# Design review: a nanobody against a DUF2200 family protein

Target, a DUF2200 family protein from Bacillota: MTSNERVYNYTFSSIYKNYVNKVERKDKPVEQLDALLKWLTELNDNELAEYKQNNATLREFFEAAPMNPRRKEIKGVVCGVRVEDIEDPLMQEIRYMDKIVDELARGKNFENIFR

Starting nanobody, numbered sequentially: QVQLQESGGGSVQAGGSLKLSCAASGRSLSFGYMGWFRQAPGQDREFVATINSGGDTDYADSVKGRFTISRDNAKNTGYLQMNSLKPEDTAVYYCAALSEDSTIPFESYYYWGQGTQVTVSS

Co-folded model of the target and the binder:
């Protein structure tokens, strides 16, 4: 069936818009979303702002970002997938991001989302 | 639970047009993505088009310029306008949707409809 390549070719900016919609629907501030993304990627405000508006793919985004080594402590299930068990390194990076955004949206204590 | 119902399939001659509809039942929920896939006999299911809640679209190269995906969030309904149809477009067309709990459009997260047959005769 369809390879992971289609996922890797979505732009970060389009996924970010989806994340904003998700957290705002749950009455979570976008500032908290941005704080988690900066923690995860180790991007500064200016770098993140550029990716919100440019055409970088998810592959390009995760290949460029420094990435916090503490992200490897992110464990658990998002949408039926246990993130620590993912074998493909790029897919695992994407799922780490998806997991912490899901935790914010579900109302996990904000300080406990950081690892 | 999300339930998806396709309609608008049928037979058409090459060069013709069809518009598919996909209605999602239940209380209004924001879907992160709605999409269309198709499966011809003896082939794997293939991606056709997606649209996110913000209206951003993506298309398979084989349909780009001929097909248009759209959605009406108030009605929980997606649409696929198919123009300039070719015999190669003959397939069962499946509607798919992601709940807003899944914001990345992994195909394994989709809820799937039952499919509607599209047949394009030469």
């Amino acid at each position: 069936m369809t390879s992971n390549e289609r996922v890797y070719n979505y732009t970060f900016s389009s996924i970010y818009k989806n994340y904003v919609n998700k957290v705002e629907r749950k009455d979570k501030p976008v500032e908290q979303l941005d704080a988690l993304l900066k923690w995860l990627t180790e991007l500064n405000d200016n770098e993140l702002a550029e990716y919100k508006q440019n055409n970088a793919t998810l592959r390009e985004f995760f290949e460029a970002a420094p990435m916090n080594p503490r992200r490897k402590e992110i464990k658990g299930v998002v949408c039926g997938v246990r993130v620590e068990d993912i074998e493909d390194p790029l897919m695992q990076e994407i799922r780490y991001m998806d997991k912490i955004v899901d935790e914010l949206a579900r109302g996990k204590n904000f300080e406990n989302i950081f690892r | 639970q999300v339930q998806l119902q396709e309609s608008g399939g049928g037979s058409v001659q090459a060069g013709g047009s069809l518009k598919l509809s996909c209605a999602a039942s239940g209380r209004s929920l924001s879907f992160g993505y709605m999409g269309w896939f198709r499966q011809a006999p003896g082939q794997d299911r293939e991606f056709v088009a997606t649209i996110n809640s913000g209206g951003d679209t993506d298309y398979a190269d084989s349909v780009k310029g001929r097909f248009t995906i759209s959605r009406d969030n108030a009605k929980n309904t997606g649409y696929l306008q198919m123009n300039s149809l070719k015999p190669e477009d003959t397939a069962v067309y499946y509607c798919a949707a992601l709940s807003e709990d899944s914001t990345i459009p992994f195909e394994s997260y989709y809820y799937w409809g039952q499919g509607t047959q599209v047949t394009v005769s030469s």

All structures here were computed models of the complex, and all binding outcomes were predicted from them rather than measured.

## CDR3 and CDR2 near target R95 and N18

Step 1 combined S102A and Y109D in CDR3. S102 had grazed target C79, while Y109 lay against target C79, V81 and R95 and hydrogen-bonded to that arginine. The pair was superior by the score and became the template. A102 stayed peripheral, but D109 formed a salt bridge with R95, a plausible source of the gain, although neither mutation was tested alone.

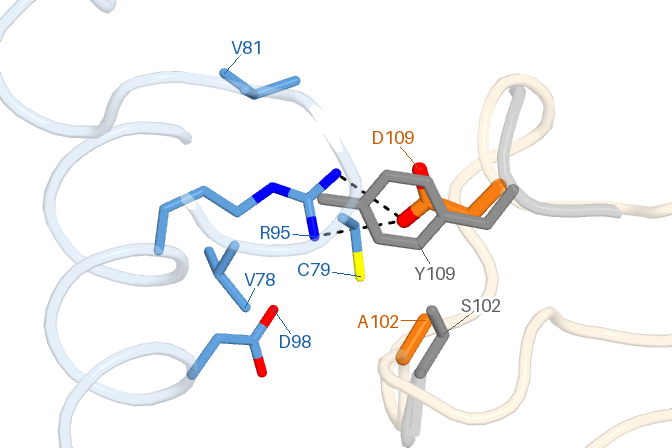
Y109D and S102A near target C79 and R95, with old side chains gray, new ones orange and target residues blue. Here and below, any dashes link polar atoms that lie close in one sampled model; the text follows the consensus of the predictions, so the two can differ.

Step 2 made T50V and S53E in CDR2, where T50 had hydrogen-bonded to target Y10, and S53 to target N18 and N21. The score was about level, so the template stayed. V50 only brushed Y10, while E53 rested on N21 and paired with target R25. The new salt bridge may have merely offset the lost hydrogen bonds.

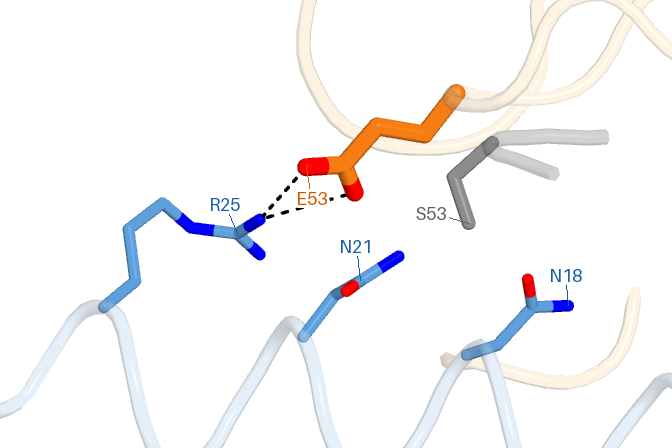
S53E beside target N18, N21 and R25.

## CDR3 by the target's N-terminus

Step 3, E107N, replaced a glutamate lying against target S3. It was inferior by the score. N107 hardly reached S3, and the salt bridge from binder D58 to target R6 disappeared, suggesting that the shorter, neutral side chain shifted the fit.

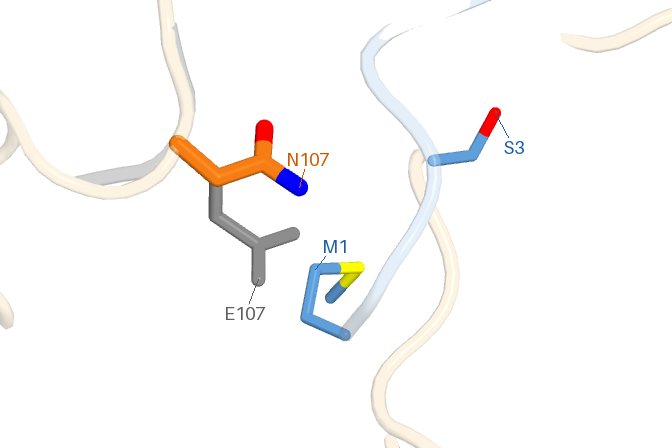
E107N beside target M1 and S3.

Step 4 paired E107Y, at the same S3 contact, with D109Y, at the salt bridge to target R95. By the score it was far inferior, and the complex could not be modeled reliably. The starting design had accommodated Y109, so suspicion fell on the bulky Y107, without proof.

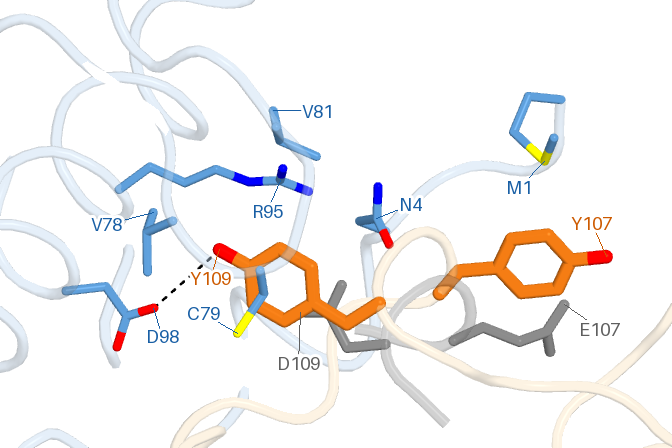
E107Y and D109Y with target N4, C79 and R95.

## CDR1 and CDR2 along target N18 to R25

Step 5 introduced N52D in CDR2, where the asparagine had only skimmed target N18. This proved superior by the score and was carried forward. D52 sat against N18 and hydrogen-bonded to it, while binder Y33 and S53 gained contacts there and F31 gained a backbone hydrogen bond to target R25. The carboxylate probably made a better acceptor for the N18 amide, settling both loops.

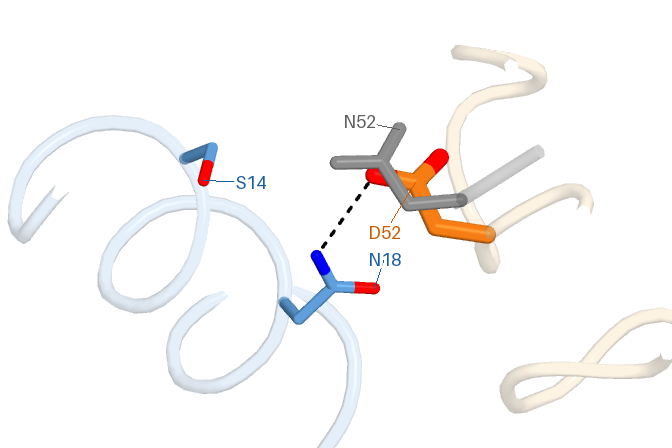
N52D near target S14 and N18.

Step 6 combined F31I in CDR1 with S53R. F31 had leaned on target R25 as well as bonding to it, and S53 had hydrogen-bonded to target N18 and N21. The result was far inferior by the score. I31 kept no consistent contact, and R53 gave up the serine's bonds while bringing positive charge near R25, where repulsion likely added to the loss.

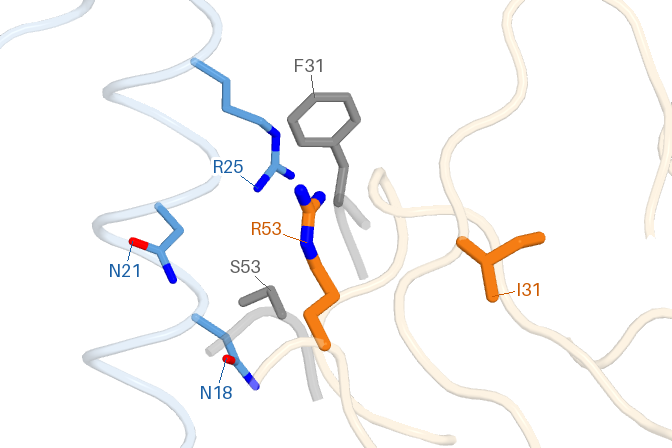
F31I and S53R with target N18, N21 and R25.

Step 7, Y33I, replaced a CDR1 ring resting on target Y10 and N18. This mutation alone was far inferior by the score. I33 lost steady touch with the target, and binder D52 lost its hold on N18. The ring apparently supported neighboring contacts in a way a shorter, branched side chain could not.

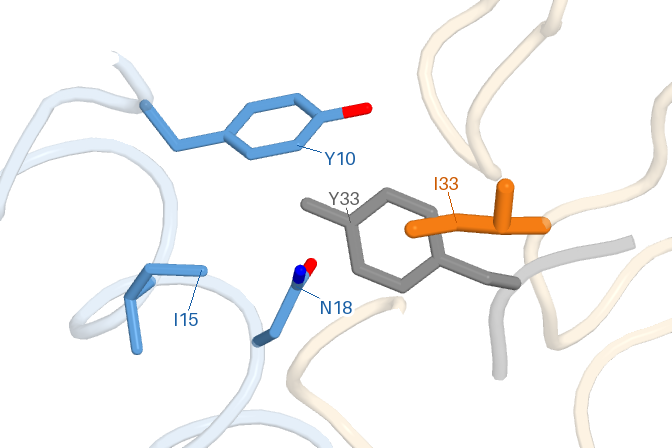
Y33I near target Y10, I15 and N18.

## The center of CDR3

Step 8 made A102H and P105W. A102 had lightly touched target K22, C79, R95 and D98, and P105 had sat against target Y10. The variant was far inferior by the score, with no dependable placement. Either larger side chain could have crowded the interface, and losing proline may have loosened the loop.

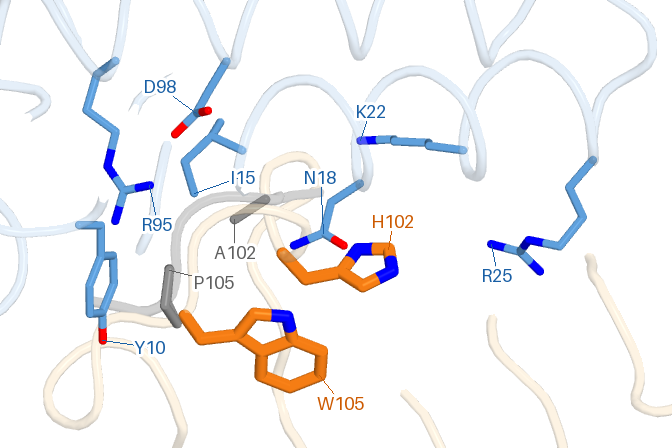
A102H and P105W with target Y10, K22, R95 and D98.

Step 9 changed two acids through E100R and D101N. Both had made backbone hydrogen bonds to target K22. D101 had also bonded to the backbone of target C79 and formed a salt bridge with target R106, despite lying near target D102. By the score, the pair was far inferior. R100 found no lasting partner, and N101 kept the K22 bond but lost C79 and only hydrogen-bonded to R106. This patch seemed to prefer negative charge.

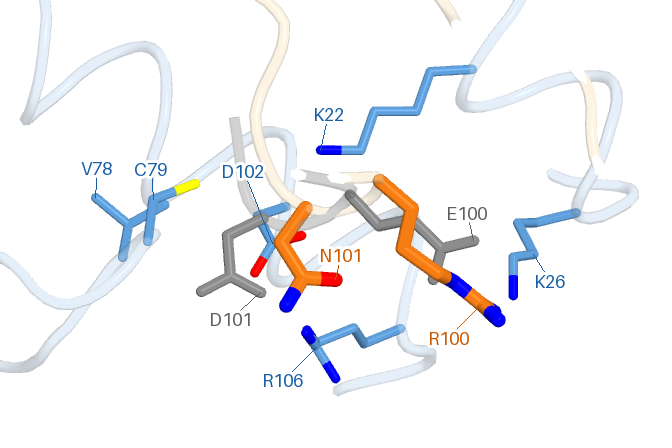
E100R and D101N near target K22, C79, D102 and R106.

Step 10 joined I104V with P105D. I104 had occupied a pocket of target I15, L58, I94 and D98, beside the proline's contact with target Y10. The combination was far inferior by the score and gave no trustworthy model. A charge in place of the rigid proline was a possible cause, but the two effects could not be separated.

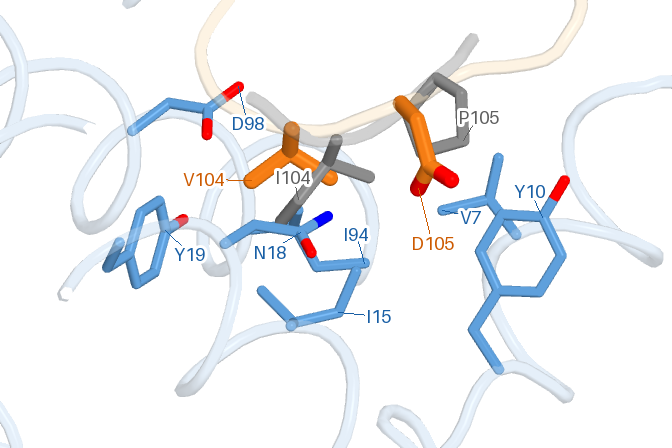
I104V and P105D with target Y10, I15, I94 and D98.

Step 11 altered the same pocket and Y10 contacts with I104L and P105S. It too was far inferior by the score, and its docking was uncertain. Every variant lacking P105 had fared this way, hinting that proline shaped the loop, though it was never replaced alone.

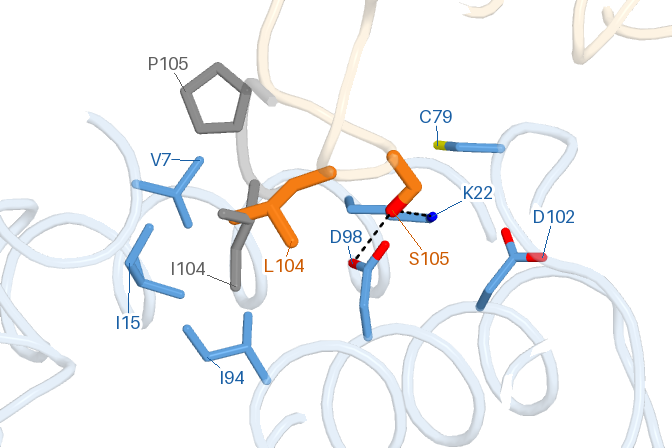
I104L and P105S near target I15, I94 and D98.

## The hydrophobic patch and the N18 contacts

Step 12 combined S53I and F106L. S53 had bonded to target N18 and N21, while F106 nestled among target N4, V7, Y8, M91, I94 and R95. The design came out far inferior by the score. No reliable complex emerged to show whether the lost hydroxyl or the lost ring mattered more.

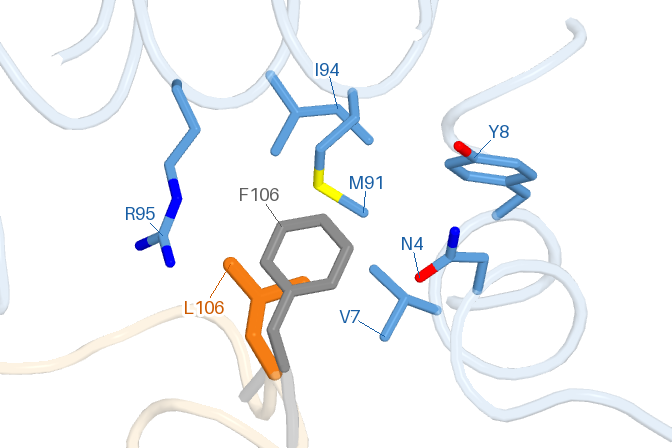
F106L among target V7, Y8, M91 and I94.

Step 13 placed I104H alone in the pocket lined by target I15, L58 and I94. Histidine was far inferior by the score and left the binder without a convincing position. A flat, polar ring probably suited this largely aliphatic pocket poorly.

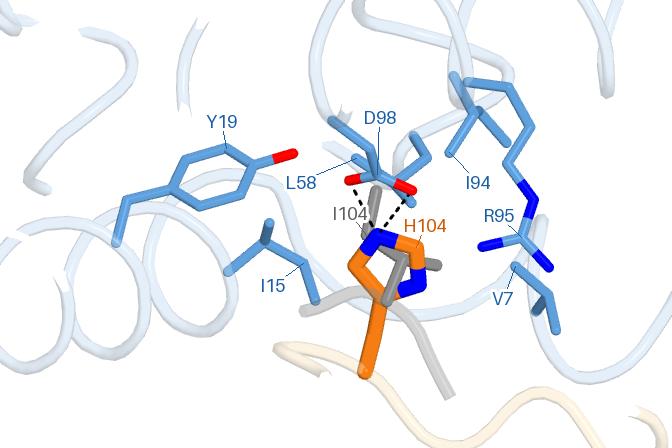
I104H among target I15, L58, I94 and D98.

Step 14, D52S, replaced the aspartate bonded to target N18. The score marked it as inferior. S52 made no steady contact, and binder F31, Y33 and S53 lost the contacts gained in step 5. Serine was presumably too short to stand in for the carboxylate.

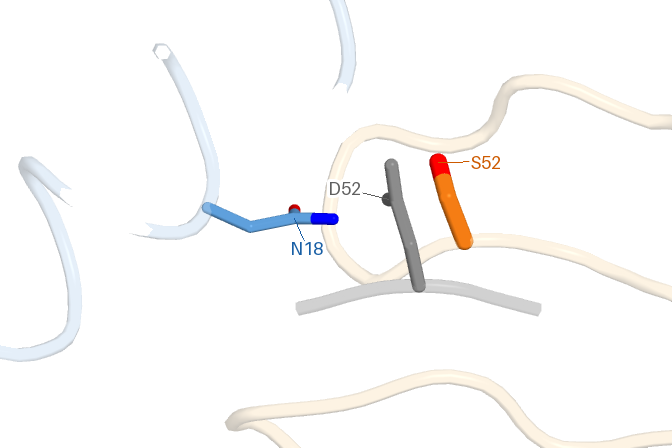
D52S beside target N18.

## CDR1 at target R25 and CDR3 at target D98

Step 15 made F31D, at the contact with target R25, and F106Y, in the patch around target V7, M91 and I94. Together they were far inferior by the score. D31 scarcely met R25, Y106 hydrogen-bonded to target D98 but left N4 and Y8, and binder D52 lost target N18. The added hydroxyl may have pulled the binder out of register.

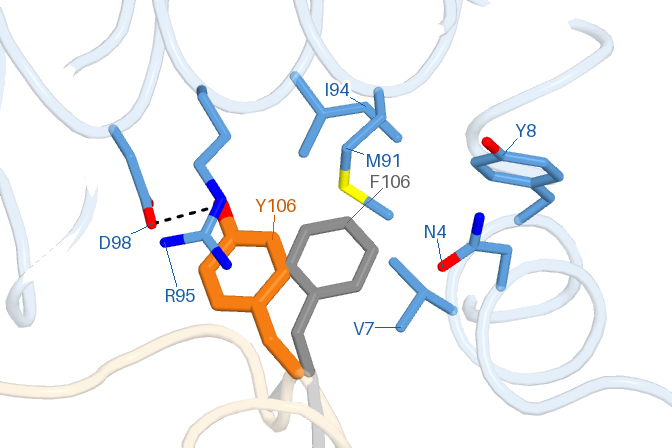
F106Y with target V7, M91, I94 and D98.

Step 16 paired F31D with I104V, changing the ring against target R25 and the isoleucine in the pocket of target I15, L58 and I94. This was far superior by the score and became the template. D31 kept the phenylalanine's contacts and added a salt bridge to R25. V104 retained the pocket contacts, and both it and binder T103 gained backbone hydrogen bonds to target D98, perhaps because valine let the loop sit closer. Neither mutation was isolated, but the result pointed toward P105D and F106Y as the liabilities in steps 10 and 15.

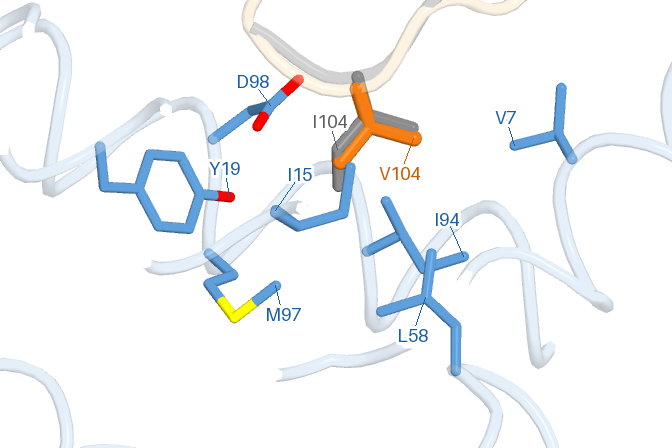
I104V among target I15, L58, I94 and D98.

Step 17 introduced T103R and E107L. T103 had lain against target N18 and Y19 with a backbone bond to target D98, and E107 had rested on target S3. By the score the variant was far inferior, and it could not be placed with confidence. Crowding by arginine or loss of the glutamate's charge could have been responsible.

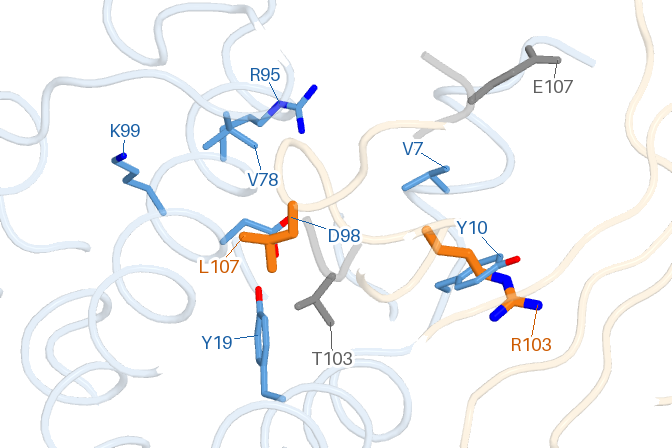
T103R and E107L laid onto the template's pose, near target Y19, R95 and D98.

## The whole interface

The step 16 design was the best overall, carrying F31D, N52D, S102A, I104V and Y109D. It was far superior to the start by the score, and its interface was predicted with confidence.

Final nanobody: QVQLQESGGGSVQAGGSLKLSCAASGRSLSDGYMGWFRQAPGQDREFVATIDSGGDTDYADSVKGRFTISRDNAKNTGYLQMNSLKPEDTAVYYCAALSEDATVPFESDYYWGQGTQVTVSS

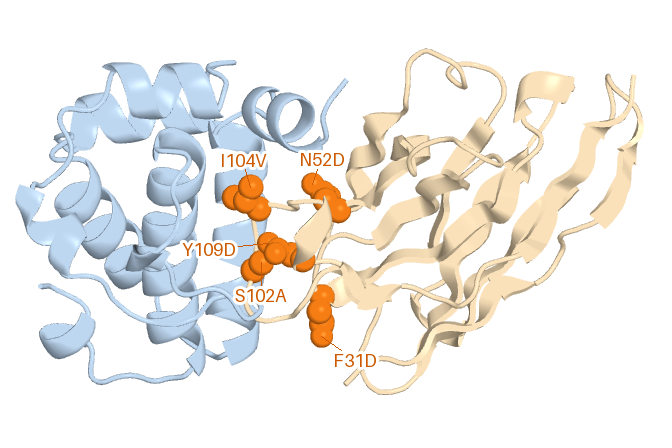
The final complex, with the target pale blue, the binder pale orange and side chains that differ from the start as orange spheres.

The predictions favored a compact hydrophobic CDR3 core: valine at 104 in the pocket of target I15, L58 and I94, proline at 105 against target Y10, and phenylalanine at 106 between target V7 and M91. Around it they favored acids facing the target's arginines, with binder D31 at R25, D101 at R106 and D109 at R95, and with E107 retained. Target N18 was best served by the binder's aromatic Y33, acidic D52 and small, polar S53.

They disfavored histidine at 104, isoleucine at 33, serine at 52 and asparagine at 107. On the weaker evidence of paired mutations, they also argued against arginine at 53, 100 or 103, and against replacing P105 or F106.